Engineer: The site on our target, a cytoplasmic protein from Actinomycetes, includes the sequence's only tryptophan, set in a strand. The binder is a nanobody, numbered sequentially along its chain.

Target: MLEYTDAPGDRTTEHEHPDSVMVTLSSFRRRLHAGDAYRDVDLPTGLARWLPAQRHSGENIGDTASHALFVELKDGGPARPDEARLGPE

Starting nanobody: QVQLQESGGGLVQAGGSLRLSCVASGRISSSNVFVWFRQAPGKERKFVAAILRKITFYAESVKGRFTISRDNAKNTVHLQMNSLKPEDTAVYYCHSVSGHDLKAYWGKGTQVTVSS

Structure prediction before any mutation:
């Protein structure tokens, strides 16, 4: 289980991570980059979100710190609901 | 499907201690994350402490003063709060997340008031 925090205006470099569950510890707004495209998301406190294994970068575009826990999923984890598998982001 | 009930709040003088409890009922496993949040009047809910199995995390403002623990036999999570300050005054909420179904649950909250 990993803890992530940043400040408004912070940007991560592109990196890879395994399948994980994010649990938000604060409310924050992020810009998620995919090549030249981006998608802005609002993340309320106490949200659970499945994150598929992927290579990505992101930016804190809100007025508050990003703060979240990442719980990495092991091989052979349980089947996931289709709803939790959020699109081709 | 999961219910969370907090207890142990109250009024205490600065420098005092309180121990909060969160009793979970329903479908709970060792893979559930438990989180304490707090909310002062007119403020956002803020993270206090989290536990998954034996791994713990704390907000910087409470490190060394607060201890989160879990009693699996009783499906209970505790927050031991020592060296309390007026800034710790808030409603404290128990929160749980299951990695299986990605559902999150909230308790009703318990008031903690620290007087100077």
């Amino acid at each position: 289980m990993l803890e992530y925090t940043d400040a408004p205006g912070d940007r991560t470099t592109e990196h890879e991570h395994p399948d994980s569950v994010m649990v938000t510890l604060s409310s924050f707004r992020r810009r998620l980059h995919a090549g030249d495209a981006y998608r802005d998301v609002d993340l309320p406190t106490g949200l659970a979100r499945w994150l598929p294994a992927q290579r990505h970068s992101g930016e804190n575009i809100g007025d508050t710190a990003s703060h979240a826990l990442f719980v990495e999923l092991k091989d052979g984890g349980p089947a996931r609901p289709d709803e939790a598998r959020l699109g081709p982001e | 499907q999961v219910q969370l009930q907090e207890s142990g709040g109250g009024l205490v003088q600065a420098g005092g201690s309180l121990r909060l409890s969160c009793v979970a009922s329903g479908r709970i496993s060792s893979s559930n994350v438990f989180v304490w949040f707090r909310q002062a009047p007119g403020k956002e809910r803020k993270f206090v402490a989290a536990i998954l199995r034996k791994i713990t995390f704390y907000a910087e403002s409470v490190k060394g003063r607060f201890t989160i623990s879990r009693d699996n036999a009783k499906n209970t999570v505790h927050l031991q709060m020592n060296s309390l300050k007026p800034e710790d005054t808030a409603v404290y909420y128990c929160h749980s997340v299951s990695g299986h179904d990605l559902k999150a649950y909230w308790g009703k909250g318990t008031q903690v008031t620290v007087s100077s």

Analyst: All the structures and effects on binding discussed here come from computation, and none is measured. The starting design, our first running best, has no reliably predicted placement on the target.

Engineer: Does V35Y/F57A hurt the nanobody's binding?

Analyst: Yes, it is predicted to hurt. It puts a large aromatic ring in CDR1 and removes one from CDR2. Neither design settles into a trustworthy pose, so contacts cannot explain the loss or assign it to either mutation. We keep the starting design.

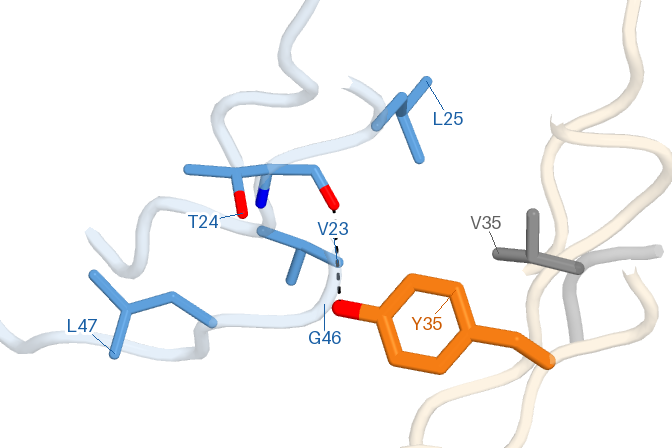
V35Y near target Val23, Leu25 and Gly46, with the old side chain gray, the new one orange and target residues blue. In every panel, a dashed line is a polar contact in that particular model; the description keeps to bonds found in a majority of the models.

Engineer: Would L52Y tighten or loosen the grip on the target?

Analyst: Neither, likely, as the predictions are about level. This CDR2 mutation trades a branched hydrocarbon for a larger ring with a hydroxyl, but the placement remains uncertain and there are no contacts to compare. Leu52 stays.

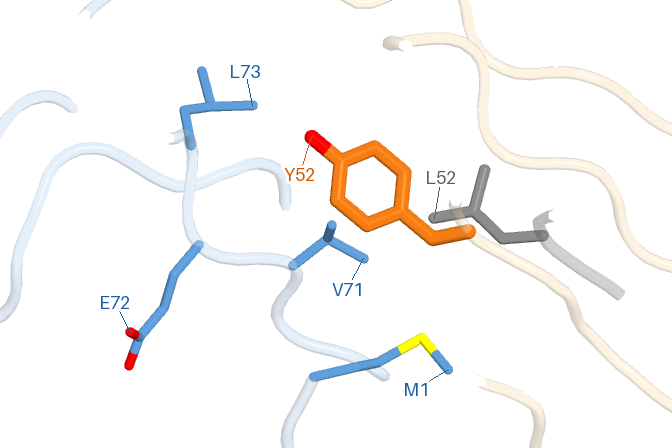
L52Y with target Met1, Val71, Glu72 and Leu73.

Engineer: Would F57V be a gain or a loss for binding?

Analyst: A predicted gain, and it becomes the running best. The nanobody now has a well-defined pose, with Val57 in CDR2 resting against Glu3 on a target strand. A compact side chain may fit there more easily than phenylalanine's ring, though there is no dependable earlier pose to show a clash.

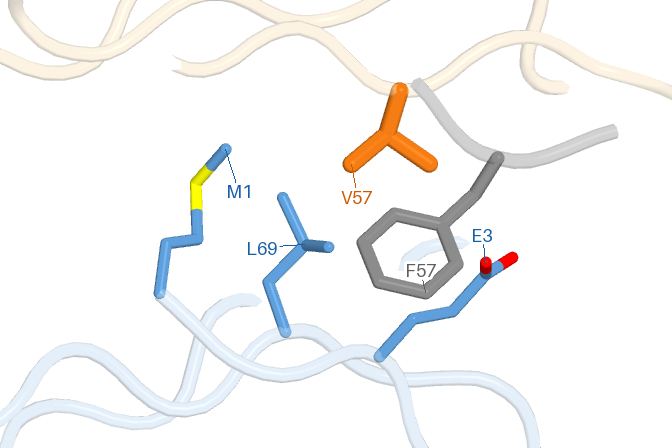
F57V with target Met1, Glu3 and Leu69.

Engineer: Suppose someone swapped in L102V. Would that be an upgrade?

Analyst: No, more of a wash in the predictions. Leu102 in CDR3 lies against the target's Val21 and its tryptophan, Trp50. Valine keeps both and adds target Ala48 and Arg49, while the binder's Val57 picks up target Leu69. Those added contacts bring no clear benefit, so the running best is unchanged.

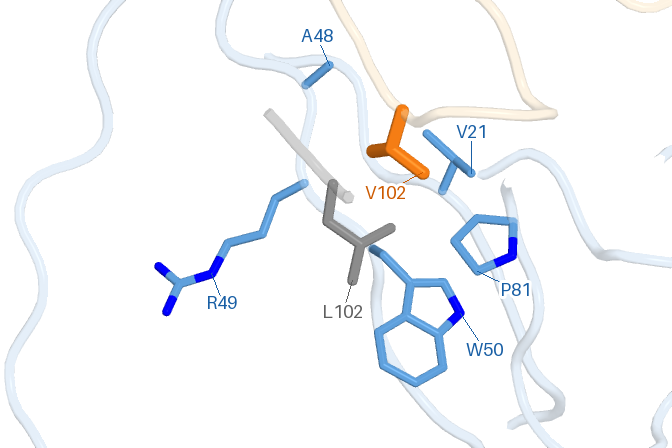
L102V with target Val21, Ala48, Arg49 and Trp50.

Engineer: Is the V97L version a better binder than the running best?

Analyst: No, it is predicted to be far poorer. Val97 in CDR3 nestles against target Val23 and Ala48, two small nonpolar strand residues. With leucine, the pose is no longer reliable. Both side chains are hydrophobic, so I suspect leucine's extra length or different branching doesn't fit. Val97 stays.

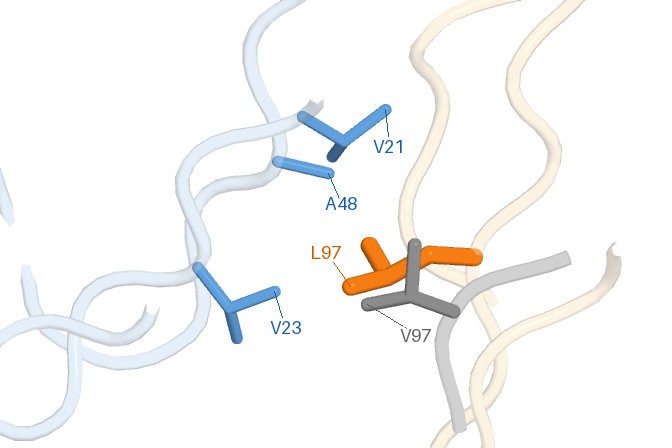
V97L with target Val21, Val23 and Ala48.

Engineer: Label the A50P variant as gain, loss or neutral for binding.

Analyst: Loss, and a large one as modelled. The binder's Ala50, in CDR2, only grazes target Leu69, yet proline leaves no dependable pose. So light a contact hardly explains that. Proline restricts the backbone and lacks an amide hydrogen, so it may disturb the nanobody's own structure. We keep alanine.

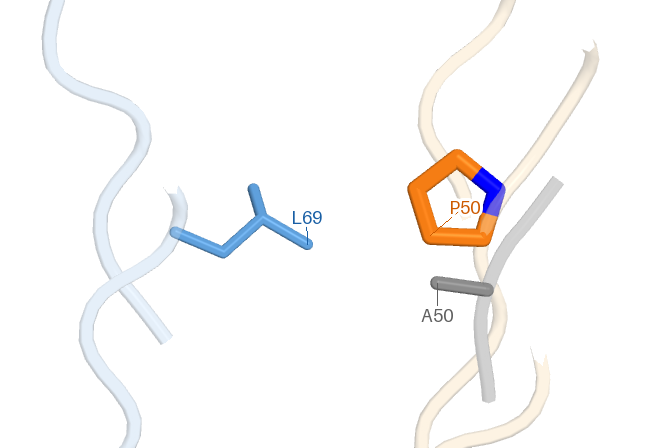
A50P with target Leu69.

Engineer: Does V33I/V97S hurt binding?

Analyst: Yes, it is expected to, and it is not kept. In CDR1, Ile33 presses on target Val71, which valine only brushed. In CDR3, Ser97 makes just faint contact with target Val23 and Ala48, where valine sat snugly. The binder's Val57 also gains target Leu69. A small polar residue covering a nonpolar patch poorly is a plausible cause, but the two mutations aren't separated.

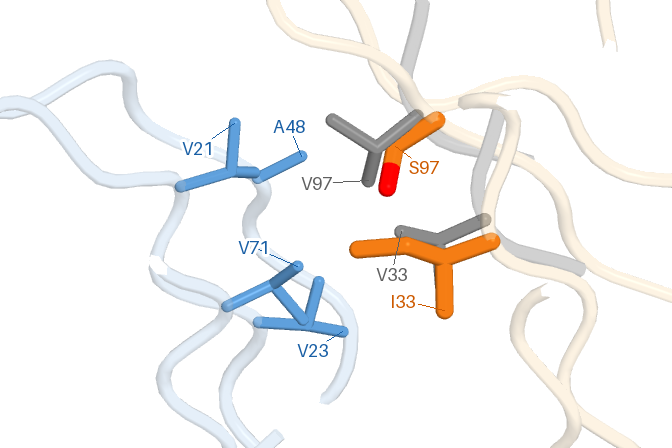
V33I/V97S with target Val21, Val23, Ala48 and Val71.

Engineer: Would S29L/V35K tighten or loosen the grip?

Analyst: Loosen it greatly, by prediction, so we drop it. Both positions are in CDR1. Ser29 has no consistent contact with the target, and Val35 lightly touches target Leu25. The variant has no reliable pose. Placing lysine's charge beside a leucine could be costly, although the mutation at 29 may also contribute.

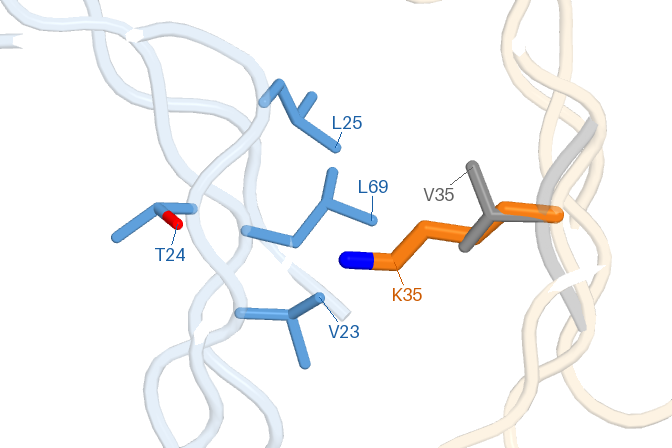
V35K with target Val23, Thr24, Leu25 and Leu69, the variant overlaid on the earlier design's pose.

Engineer: Would H100R/L102V be a gain or a loss?

Analyst: A computed gain, and both CDR3 mutations enter the running best. His100 just reaches Pro78 in a target loop, whereas the longer arginine skims Gly77, Pro78 and Ala79. Val102 keeps leucine's contacts with target Val21 and Trp50 and adds Ala48, Arg49, Pro78 and Ala84. The gain comes despite the binder's Lys103 now lying near target Arg80, another positive charge. Since L102V alone was neutral, I infer that Arg100 helps, either itself or in partnership with valine.

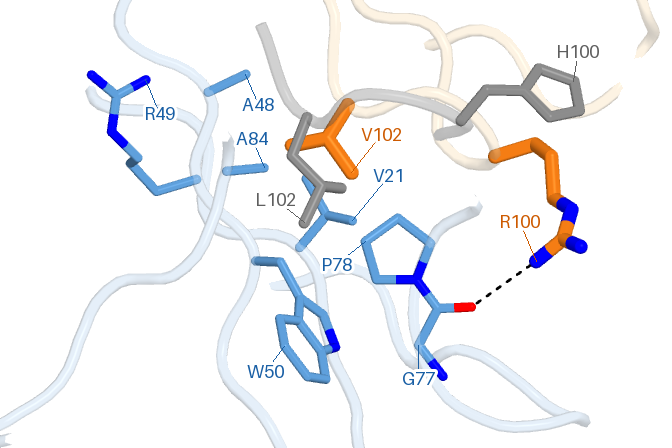
H100R/L102V with target Val21, Ala48, Arg49, Trp50, Gly77, Pro78 and Ala84.

Engineer: Suppose we put in V33S/H95L. Is that an upgrade?

Analyst: No, a severe predicted downgrade, and it is not carried forward. The binder's Val33 lightly touches target Met1, Leu69 and Val71. His95, in CDR3, rests on target Gly46 and hydrogen-bonds to its backbone. Serine offers less nonpolar surface, leucine's side chain cannot make that bond, and the pose becomes uncertain. Either change could be responsible.

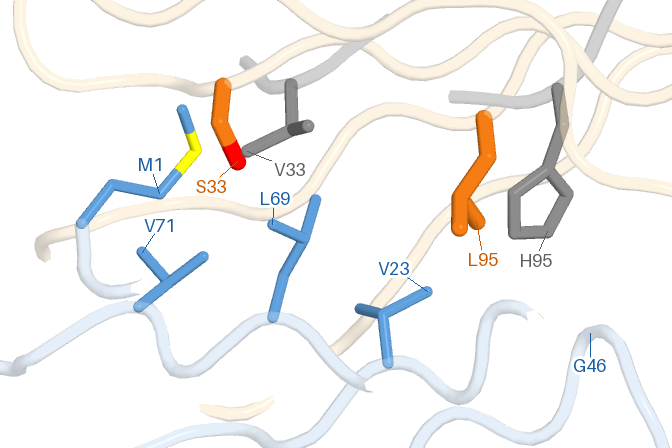
V33S/H95L with target Met1, Val23, Gly46, Leu69 and Val71.

Engineer: Is the V57I version a better binder than the running best?

Analyst: No, they are predicted to be on par. The binder's Val57 lies against target Glu3 and Leu69, while isoleucine keeps Glu3 and exchanges Leu69 for Met1. Both branch close to the backbone, and the position seems to accept one more carbon without profiting from it. Valine stays.

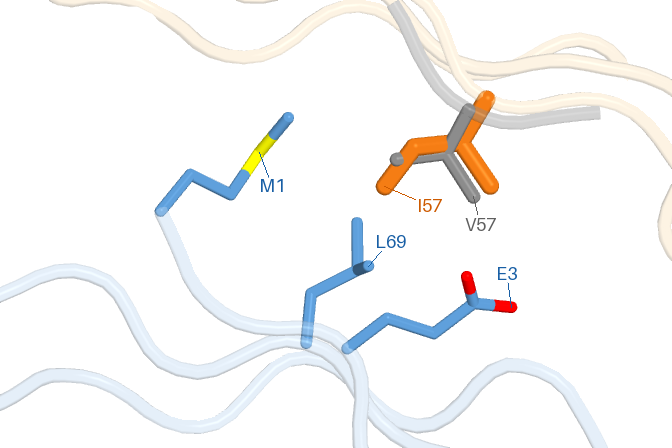
V57I with target Met1, Glu3 and Leu69.

Engineer: How would you label V57E/H95L: gain, loss or neutral?

Analyst: Loss, in the predictions, so it is set aside. The binder's Glu57 still contacts target Glu3, but brings two negative charges together and gives up target Leu69. Leu95 loses the hydrogen bond and only brushes target Val23 and Gly46. The binder's Lys103 is no longer close to target Arg80, but that doesn't rescue the variant. Both mutations look unfavorable, and I can't divide the blame. A pose does survive here, so H95L doesn't always abolish it.

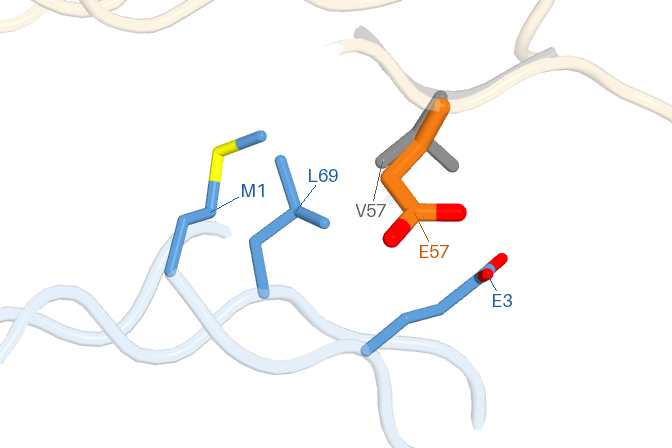
V57E with target Met1, Glu3 and Leu69.

Engineer: Does V97F hurt binding?

Analyst: Yes, it is predicted to hurt badly. The binder's Val97 fits against target Val23 and Ala48, and phenylalanine, like leucine before it, leaves no credible pose. Two larger hydrophobic residues giving the same result suggests that space is tight here. We keep valine.

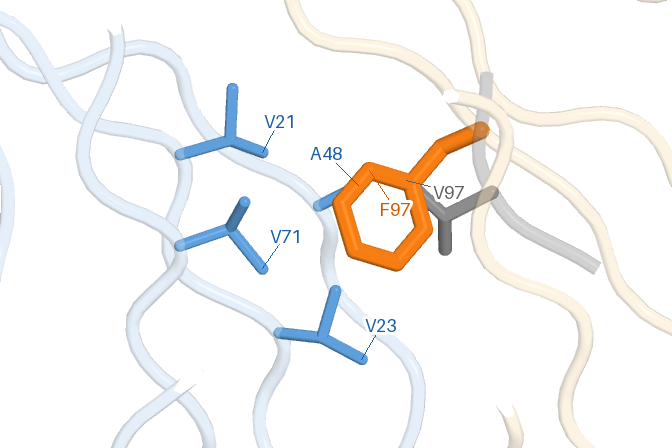
V97F with target Val21, Val23, Ala48 and Val71.

Engineer: Would V33Y/R100V tighten or loosen the grip?

Analyst: Loosen it sharply, as modelled, and neither mutation is kept. The binder's light contacts from Val33 to target Met1, Leu69 and Val71, and from Arg100 to the target's Pro78 loop, give way to an uncertain placement. Tyrosine may crowd the first spot and valine may be too short for the second, but this pair can't tell us which matters.

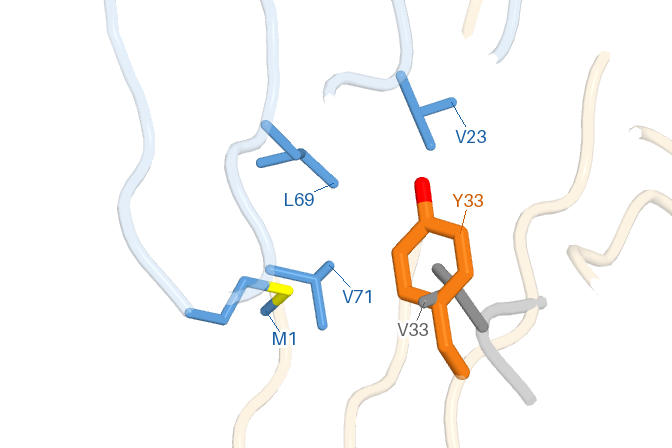
V33Y with target Met1, Val23, Leu69 and Val71.

Engineer: Would I55M be a gain or a loss?

Analyst: Neither one, by prediction. Ile55 in CDR2 leans on target Met1, and the more flexible methionine does the same. The binder's Lys103 also ends up away from target Arg80, with no evident benefit. One nonpolar side chain seems to stand in for the other, and the running best stays as it is.

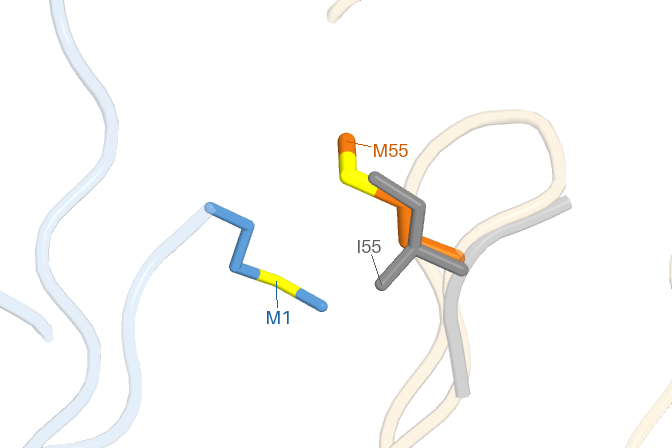
I55M with target Met1.

Engineer: Suppose someone swapped in G99L. Would that be an upgrade?

Analyst: Yes, a predicted upgrade, and it becomes the running best. Gly99 in CDR3 has no side chain and only grazes target Val21 and Leu73. Leucine sits firmly against target Val21 and Val71, probably covering nonpolar strand surface that glycine left open. Elsewhere, the binder's Val102 loses target Ala84, and Lys103 moves away from target Arg80. That separation also came with I55M without helping, so the new packing is the likelier explanation.

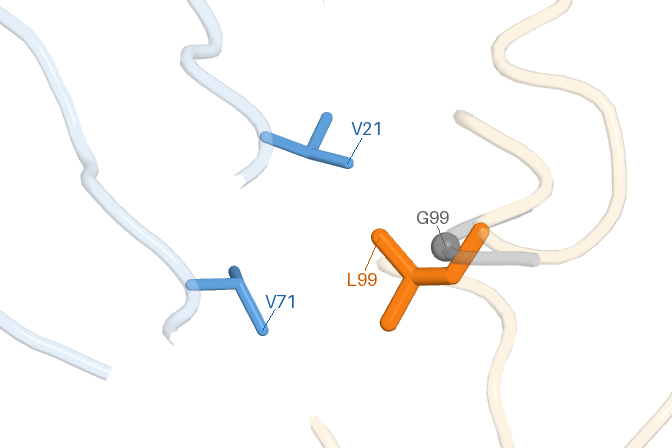
G99L with target Val21 and Val71.

Engineer: Is the I55S version a better binder than the running best?

Analyst: Yes, it is predicted to be better, and we keep it. The binder's Ser55 contacts target Met1 just as isoleucine did, and Val102 regains target Ala84. The local contacts don't explain the gain. A small polar residue might suit this CDR2 position by easing the loop's fit or sitting more comfortably in water, but that is conjecture.

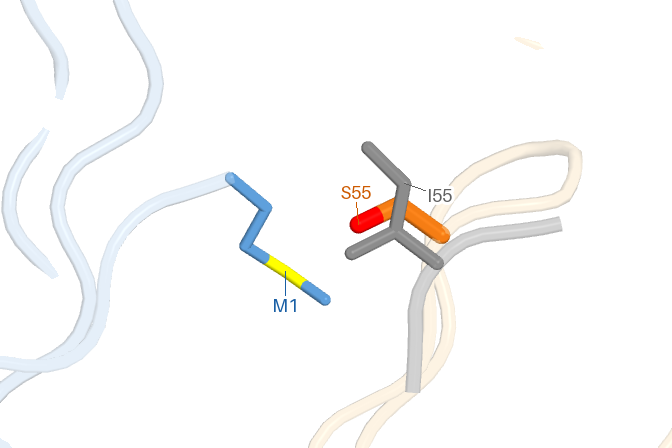
I55S with target Met1.

Engineer: Which design comes out best overall?

Analyst: That last one, carrying I55S/F57V/G99L/H100R/L102V. Its predicted binding is far better than the starting design's, and its interface is modelled with confidence.

Final nanobody: QVQLQESGGGLVQAGGSLRLSCVASGRISSSNVFVWFRQAPGKERKFVAAILRKSTVYAESVKGRFTISRDNAKNTVHLQMNSLKPEDTAVYYCHSVSLRDVKAYWGKGTQVTVSS

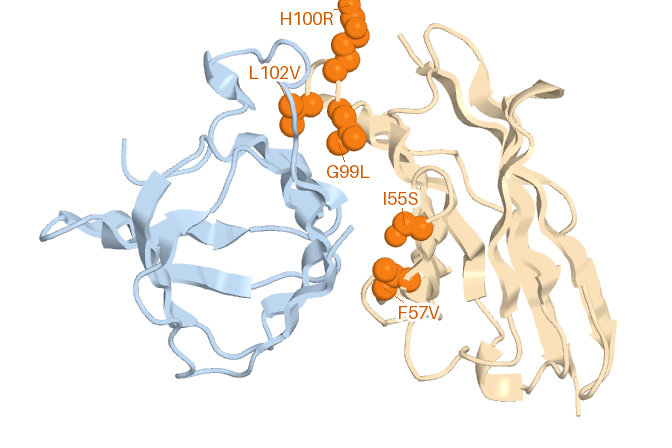
The whole final complex, with the target pale blue, the binder pale orange and side chains that differ from the start as orange spheres.

Engineer: So what does this target want from a binder?

Analyst: The predictions favor mostly nonpolar side chains, carefully sized to its strands. In CDR3, that means a compact valine at 97 against target Val23 and Ala48, and leucine at 99 over Val21 and Val71. Val102 meets target Val21, Ala48, Arg49 and Ala84, though valine alone did no better than leucine. His95 supplies a hydrogen bond to the target's Gly46 backbone. Arginine at 100 is favored alongside Val102, although it isn't among the main final contacts.

In CDR2, the predictions favor valine or isoleucine at 57 beside target Glu3, and little serine at 55 beside Met1, while Leu52 lies against target Met1 and Val71. The framework contributes aromatic rings: Phe37 on target Leu25 and Thr45, Phe47 on Leu25 and His67, and Trp106 on Gly46.

The clearest things to avoid in the binder are larger side chains at 97, proline at 50 and phenylalanine at 57. With less certainty, because they appeared only in pairs, the predictions also disfavor serine at 97, leucine at 95, serine or tyrosine at 33, tyrosine or lysine at 35, and a negative charge at 57 facing the target's Glu3.